The target is a PIN domain-containing protein from Streptomycetaceae.

Target sequence: MQRITTAYQDLRHPRRSFARTIARTGPYRDLVGELGSLAELVDDTDIDCDVCFSYLLEAAVPVLVRISMVGPYAVLARAGQDGRIELITGDRDCRSDLERSALHVLLRHQVMVLSADQLEHPVALDLPEIDRPTVHHALFSPEDGIRPW

Starting minibinder sequence: MDDEERDEREVKYLKRLLKYLEELLKELEEESKKGGSPYTPIMAYMVRKLIRRIRKFLSGKGEDPEEREERFEDLKKAFPKFMRRFRKARRRR

Predicted structure:
């Protein structure tokens, strides 16, 4: 909650204007450079609607990396065999060297990779289009909770 | 060209783009159910984000005019970048 309060300032009237300022600062420049050494990196960040950086690591099975602008939290994901997006939360979930390397880059930079249960946890943030705001809304997608999975 | 005429052109362009993207998303979601390429569900996710971004711009709510112009310029750059990646991804199969 402290990270959310620091970023949004007013939990009853939250504004995401901080996102463009944080993006210009480049707080994860070194981390992103390391990810780019693993595979071709595509920046898919939606600076207008999200409060996270979003990257695609291109490979036979590509890897999605989302890093919150609110605090040192990430979502790591891939397409599963059924065509749905699956979360990667730890070494046991990794199915390729790329996935394992991406996970370890995040951990070395002290970025915590969140699970589905952690992302679903409720938060005290008053978002106008969201009935039950969660950690995912607050840390990544406050406008509509858009998720790859 | 005055500001009002420019805004009308920008809105018309984005509405046409939105229609195209909504049709593309439908195709990608159907294709994803078939389980062919691991890129398909990722492309669908990227298209959903772009649609959301365009819809927000067209809604026009609560924006400082200077921020609105900056957002339009960013959005203009995002679509061609996405299309180049999308075409590349479909050819790689």
């Amino acid at each position: 909650m402290q990270r959310i309060t620091t970023a949004y300032q007013d939990l009853r009237h939250p504004r995401r204007s901080f996102a463009r300022t944080i993006a210009r600062t480049g707080p994860y420049r070194d981390l992103v450079g390391e990810l780019g050494s693993l595979a071709e990196l595509v920046d898919d960040t939606d600076i207008d609607c999200d409060v996270c950086f979003s990257y695609l690591l291109e490979a036979a099975v590509p890897v999605l990396v989302r890093i919150s602008m609110v605090g040192p939290y990430a979502v790591l994901a891939r397409a599963g065999q059924d065509g749905r997006i699956e979360l990667i939360t730890g070494d046991r979930d990794c199915r390729s060297d790329l996935e394992r390397s991406a996970l370890h880059v995040l951990l070395r930079h002290q970025v915590m990779v969140l699970s589905a249960d952690q992302l679903e946890h409720p938060v005290a943030l008053d978002l106008p289009e969201i009935d039950r705001p969660t950690v995912h809304h607050a840390l990544f997608s406050p406008e509509d909770g858009i998720r790859p999975w | 060209m005055d500001d009002e005429e420019r805004d009308e052109r920008e809105v018309k362009y984005l509405k046409r783009l939105l229609k195209y993207l909504e049709e593309l998303l439908k195709e990608l979601e159907e294709e994803s159910k078939k389980g062919g390429s691991p890129y398909t569900p990722i492309m669908a996710y990227m298209v959903r984000k772009l649609i959301r971004r365009i819809r927000k711009f067209l809604s026009g709510k609560g924006e400082d005019p200077e921020e609105r112009e900056e957002r339009f310029e960013d959005l203009k750059k995002a679509f061609p970048k996405f299309m180049r990646r999308f075409r590349k991804a479909r050819r790689r199969r």

All structures and binding effects here are computed predictions that would need to be confirmed by experiment.

The thing to know about A89F is that it is predicted to strengthen the interaction with the target. Ala89, in the binder's third helix, makes no lasting contact, whereas phenylalanine reaches the target's Leu56 and Glu58. The larger ring probably helps by covering nonpolar surface that alanine cannot reach. This mutant becomes the parent sequence.

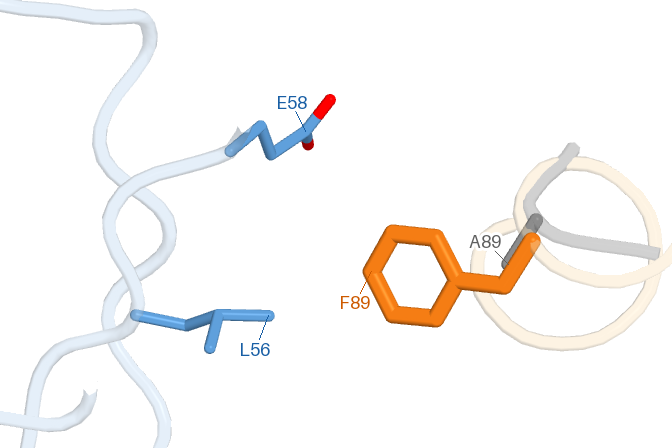
A89F beside the target's Leu56 and Glu58, with the old side chain gray, the new one orange and target residues blue. Here and below, any dashes link polar atoms that lie close in one sampled model; some don't hold up in repeat predictions, and the text doesn't count them.

Swapped into the parent sequence, Y45F+R53S impairs predicted binding. Both positions lie in the binder's second helix. Phe45 keeps tyrosine's nonpolar contacts but cannot hydrogen-bond to the target's Arg66, while Ser53 trades salt bridges with the target's Asp46 and Asp48 for a hydrogen bond to Asp46. Losing that charge pairing is a plausible cost, though this mutant cannot separate the two mutations.

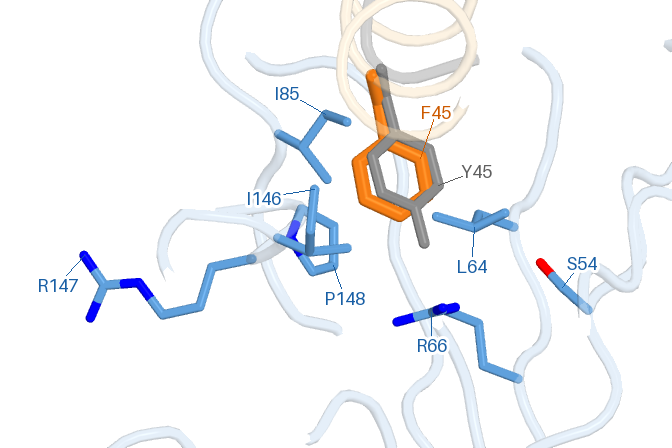
Y45F among the target's Leu64, Arg66, Ile146, Arg147 and Pro148.

One would expect R53L+D74K to bind much more weakly than the parent sequence. Leucine cannot form the salt bridges of the binder's Arg53, and lysine reverses the charge of Asp74, a third-helix residue that grazes the target's Arg20. Either could hurt, but the model cannot place this mutant reliably, so its contacts are unknown.

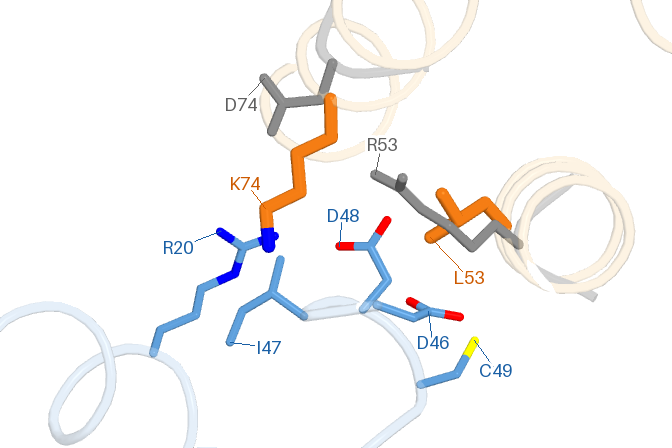
R53L+D74K laid onto the parent sequence's pose, near the target's Arg20, Asp46 and Asp48.

For P41V, predicted binding is lower. Like the proline early in the binder's second helix, valine rests against the target's Gly83 and Ile85. Elsewhere, some contacts form, but the binder's Ser32 and Tyr45 lose their hydrogen bonds to the target. Proline's rigid ring may help position this end of the helix.

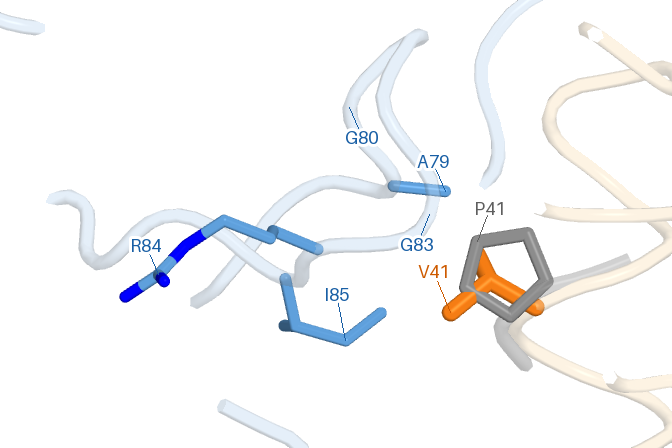
P41V beside the target's Ala79, Gly83 and Ile85.

Relative to the parent sequence, S32P+P41V weakens the modelled association. Ser32, in the binder's first helix, hydrogen-bonds to the backbone of the target's Gly83, whereas proline has no donor and makes no lasting contact. Val41 again touches the target's Gly83 and Ile85. Since P41V is unfavorable alone, the share due to S32P is unclear.

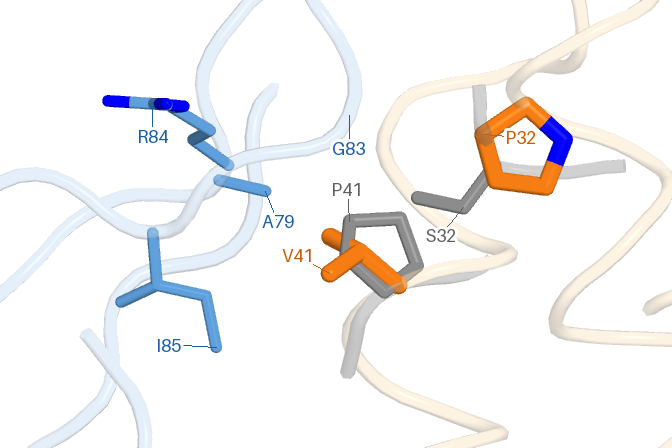
S32P+P41V near the target's Gly83 and Ile85.

The point to take from Y45F+R85L is that it strengthens the predicted interaction. The binder's Phe45 gives up the hydrogen bond to the target's Arg66 but lies against that residue, Leu64, Ile146, Arg147 and Pro148. In the third helix, Leu85 exchanges arginine's polar contacts with the target's Asp43 and Asp44 for packing against Leu56 and Glu58. Nonpolar side chains appear to suit these surfaces, although neither mutation can be credited alone. Both join A89F in the new parent sequence.

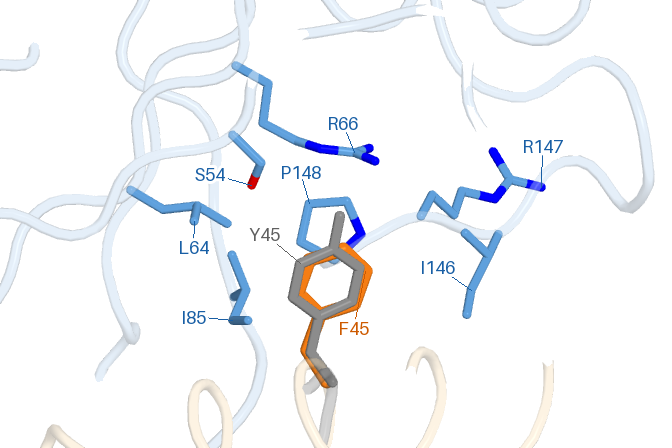
Y45F with the target's Leu64, Arg66, Ile146, Arg147 and Pro148.

Introduced into this parent sequence, T40A+L75A sharply impairs computed binding. Neither position, in the binder's second and third helices respectively, holds a steady target contact before or after, so direct contacts do not explain the result. The smaller side chains might support the binder's own fold less well.

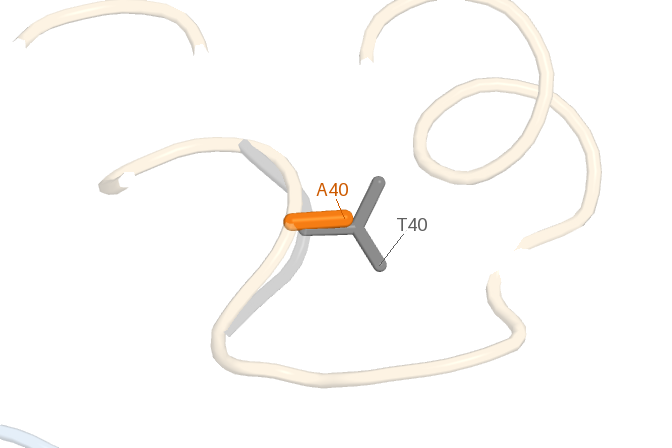
T40A, with no target residue close enough to be drawn.

R53E would be expected to bind far more weakly than the parent sequence. The binder's Arg53 forms salt bridges with the target's Asp46 and Asp48, and glutamate puts a negative charge beside both. The binder's Arg71 also loses its salt bridge to Asp48. This single mutation suggests that the acidic loop needs a positive partner.

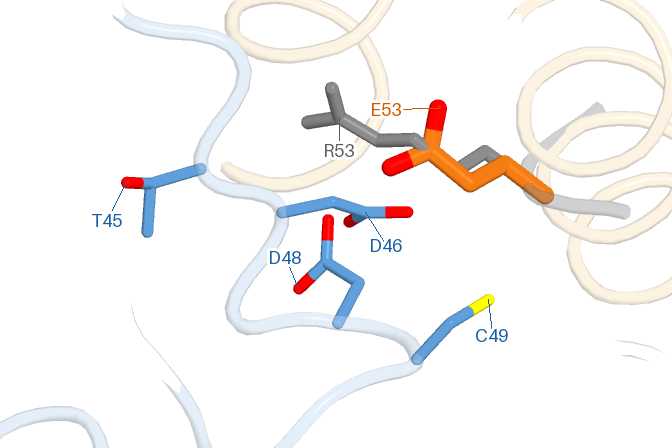
R53E facing the target's Asp46 and Asp48.

With P41W+K56N, modelled binding is lower. The binder's Trp41 reaches the target's Pro148 and keeps Ile85, but leaves Ala79 and Gly83. Farther along the second helix, Asn56 replaces lysine's salt bridge to the target's Glu143 with a hydrogen bond and loses the bond to the Asp48 backbone. Either the added bulk or the missing charge could be responsible.

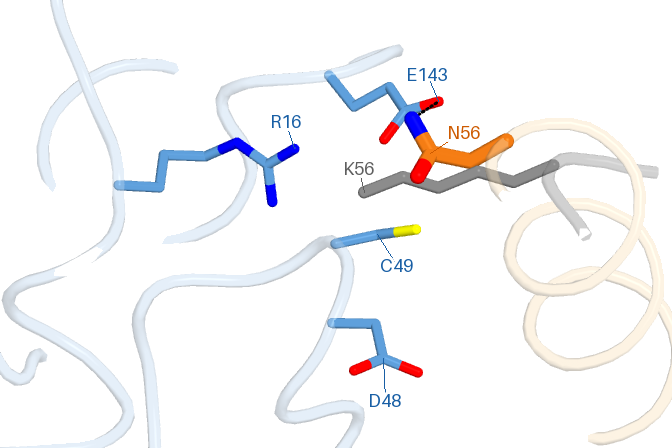
K56N near the target's Asp48, Cys49 and Glu143.

Compared with the parent sequence, F45M+M46V greatly weakens the predicted association. The binder's Phe45 spans a broad patch, but methionine touches only the target's Ile85 and Pro148. Next door, Met46 lies against the target's Asp44 and Leu56, whereas the shorter valine only brushes Asp44. Both mutations appear to thin the packing at the center of the interface.

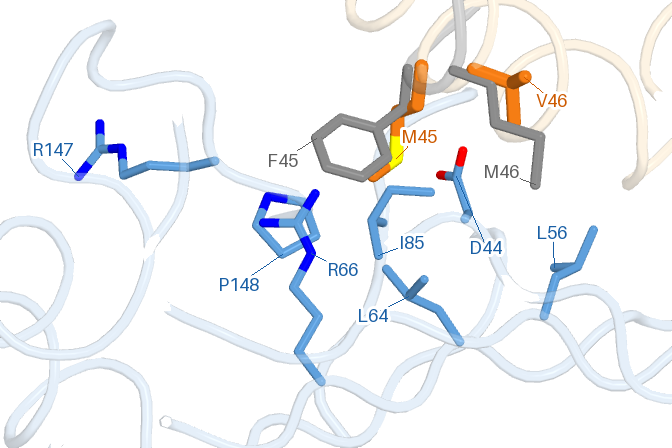
F45M+M46V among the target's Asp44, Leu56, Leu64, Ile85 and Pro148.

What matters about F45Y+R52L is that it is predicted to weaken the interaction. The binder's Tyr45 regains its hydrogen bond to the target's Arg66. Leu52, in the same helix, still touches the target's Cys49 and Ile146 but cannot reproduce arginine's salt bridges to Asp46, Asp50 and Asp144. Their loss is a likely cost, though the reversal at position 45 may contribute.

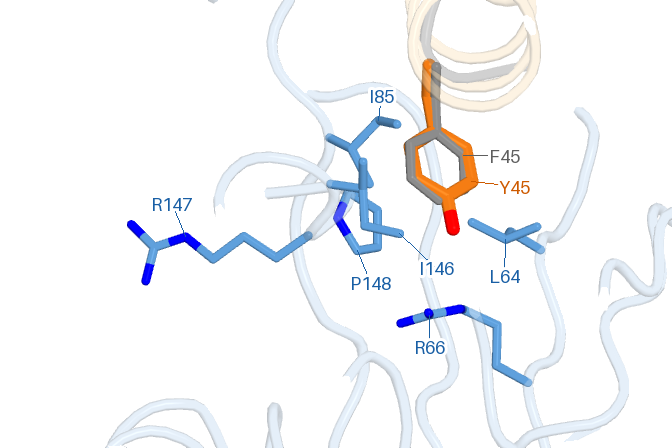
F45Y beside the target's Leu64, Arg66, Arg147 and Pro148.

Placed in the parent sequence, P38E+F45M severely impairs modelled binding. Glu38, in the loop before the binder's second helix, keeps proline's contact with the target's Val61, while Met45 retains only the target's Leu64. Methionine again covers less than the ring does, which suggests an aromatic preference, although it is paired with another mutation both times.

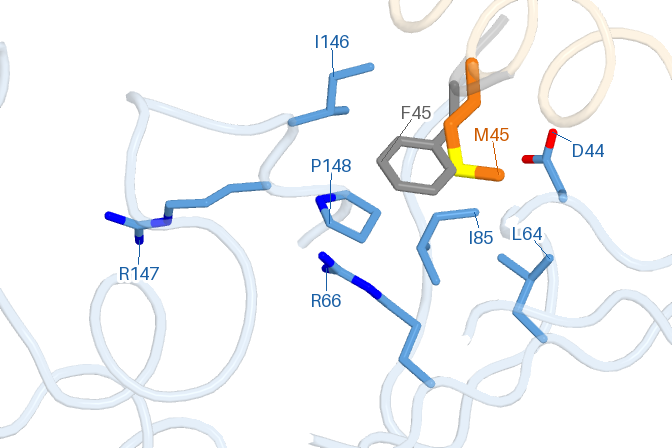
F45M near the target's Leu64, Arg66, Ile146 and Pro148.

One would expect Y39I+R52W to bind much less tightly than the parent sequence. At the start of the binder's second helix, Ile39 keeps tyrosine's contact with the target's Pro62 but loses its hydrogen bond to the Ala59 backbone. Trp52 lies against the target's Asp48, Cys49, Glu143 and Ile146, without arginine's salt bridges. Packing seems a poor substitute for these polar interactions, though the separate costs are unknown.

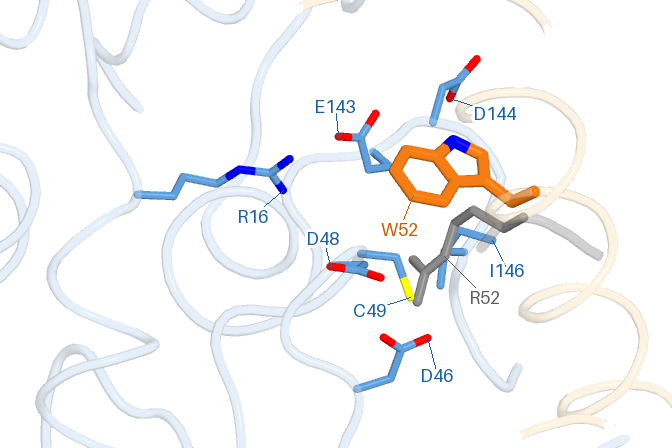
R52W among the target's Asp46, Asp48, Cys49, Glu143, Asp144 and Ile146.

For R71K+K88Q, predicted binding is about steady. In the binder's third helix, Lys71 still touches the target's Asp48 but lacks arginine's salt bridge. Gln88 loses lysine's bridges to the target's Glu40 and Glu58, making only marginal contact with the latter. These charge pairs may contribute little, and the parent sequence stays unchanged.

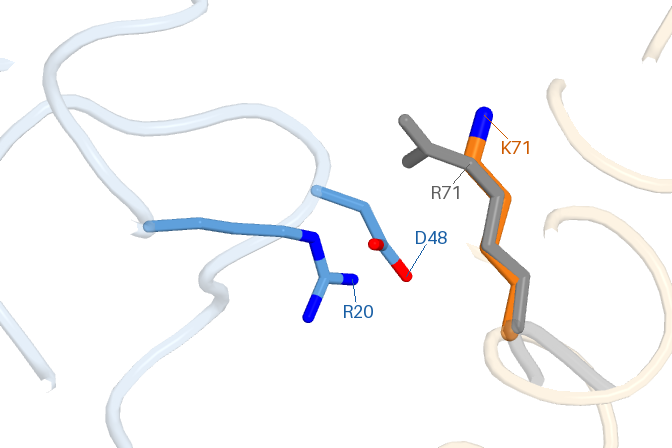
R71K near the target's Arg20 and Asp48.

Relative to the parent sequence, R53K weakens the computed association. The binder's Lys53 keeps the salt bridges to the target's Asp46 and Asp48 and also touches Cys49, so local contacts do not readily explain the decline. Arginine's broad, flat charged group may fit the aspartates better. Elsewhere, the binder's Ser32 loses its hydrogen bond to the target's Gly83.

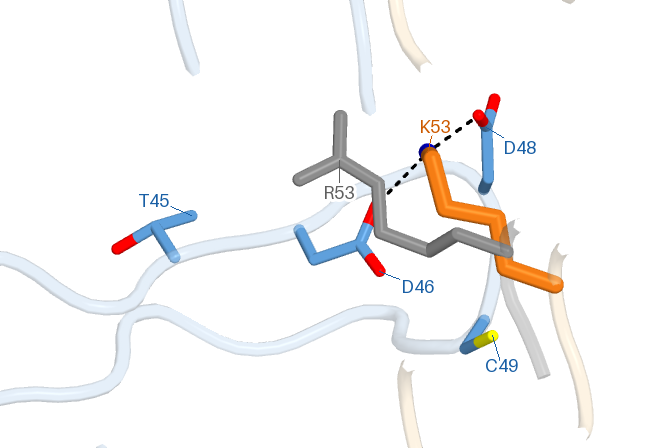
R53K beside the target's Asp46, Asp48 and Cys49.

The best design overall carries Y45F+R85L+A89F and is predicted to bind more tightly than the starting minibinder, with a confidently modelled interface.

Final sequence: MDDEERDEREVKYLKRLLKYLEELLKELEEESKKGGSPYTPIMAFMVRKLIRRIRKFLSGKGEDPEEREERFEDLKKAFPKFMRLFRKFRRRR

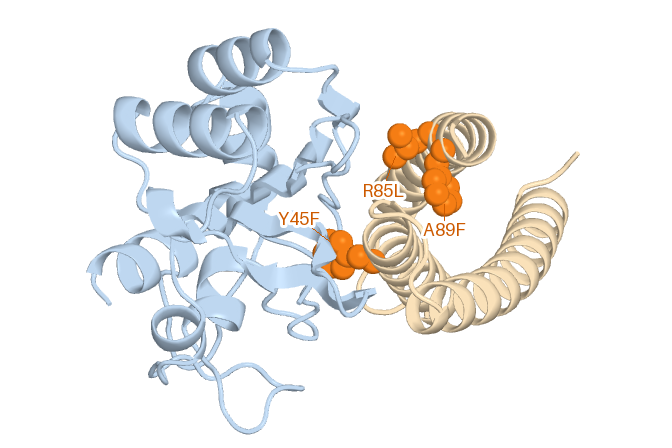
The final complex, with the target pale blue, the binder pale orange and side chains that differ from the start shown as orange spheres.

The predictions favor a binder that pairs nonpolar packing with well-placed positive charge. For packing, they favor an aromatic ring at binder position 45 against the target's Leu64, Arg66 and Ile146 through Pro148, methionine at 46, and leucine at 85 near the target's Leu56 and Glu58. Phenylalanine at 89 is the one isolated gain, although its direct contacts do not persist in the final model.

For charge, they favor arginine at binder position 53, facing the target's Asp46 and Asp48, where even lysine falls short. Paired mutations also support keeping the binder's Arg52 against the target's Asp46, Asp50 and Asp144, and its Lys56 against Glu143. At the other end of that helix, the binder's Pro41 and probably Tyr39 are worth retaining, while third-helix positions 71 and 88 appear more tolerant.

The predictions argue against placing acidic or uncharged side chains opposite the target's aspartate cluster, reducing the packing at binder positions 45 and 46, or trimming the binder's Thr40 and Leu75 together just because they do not touch the target.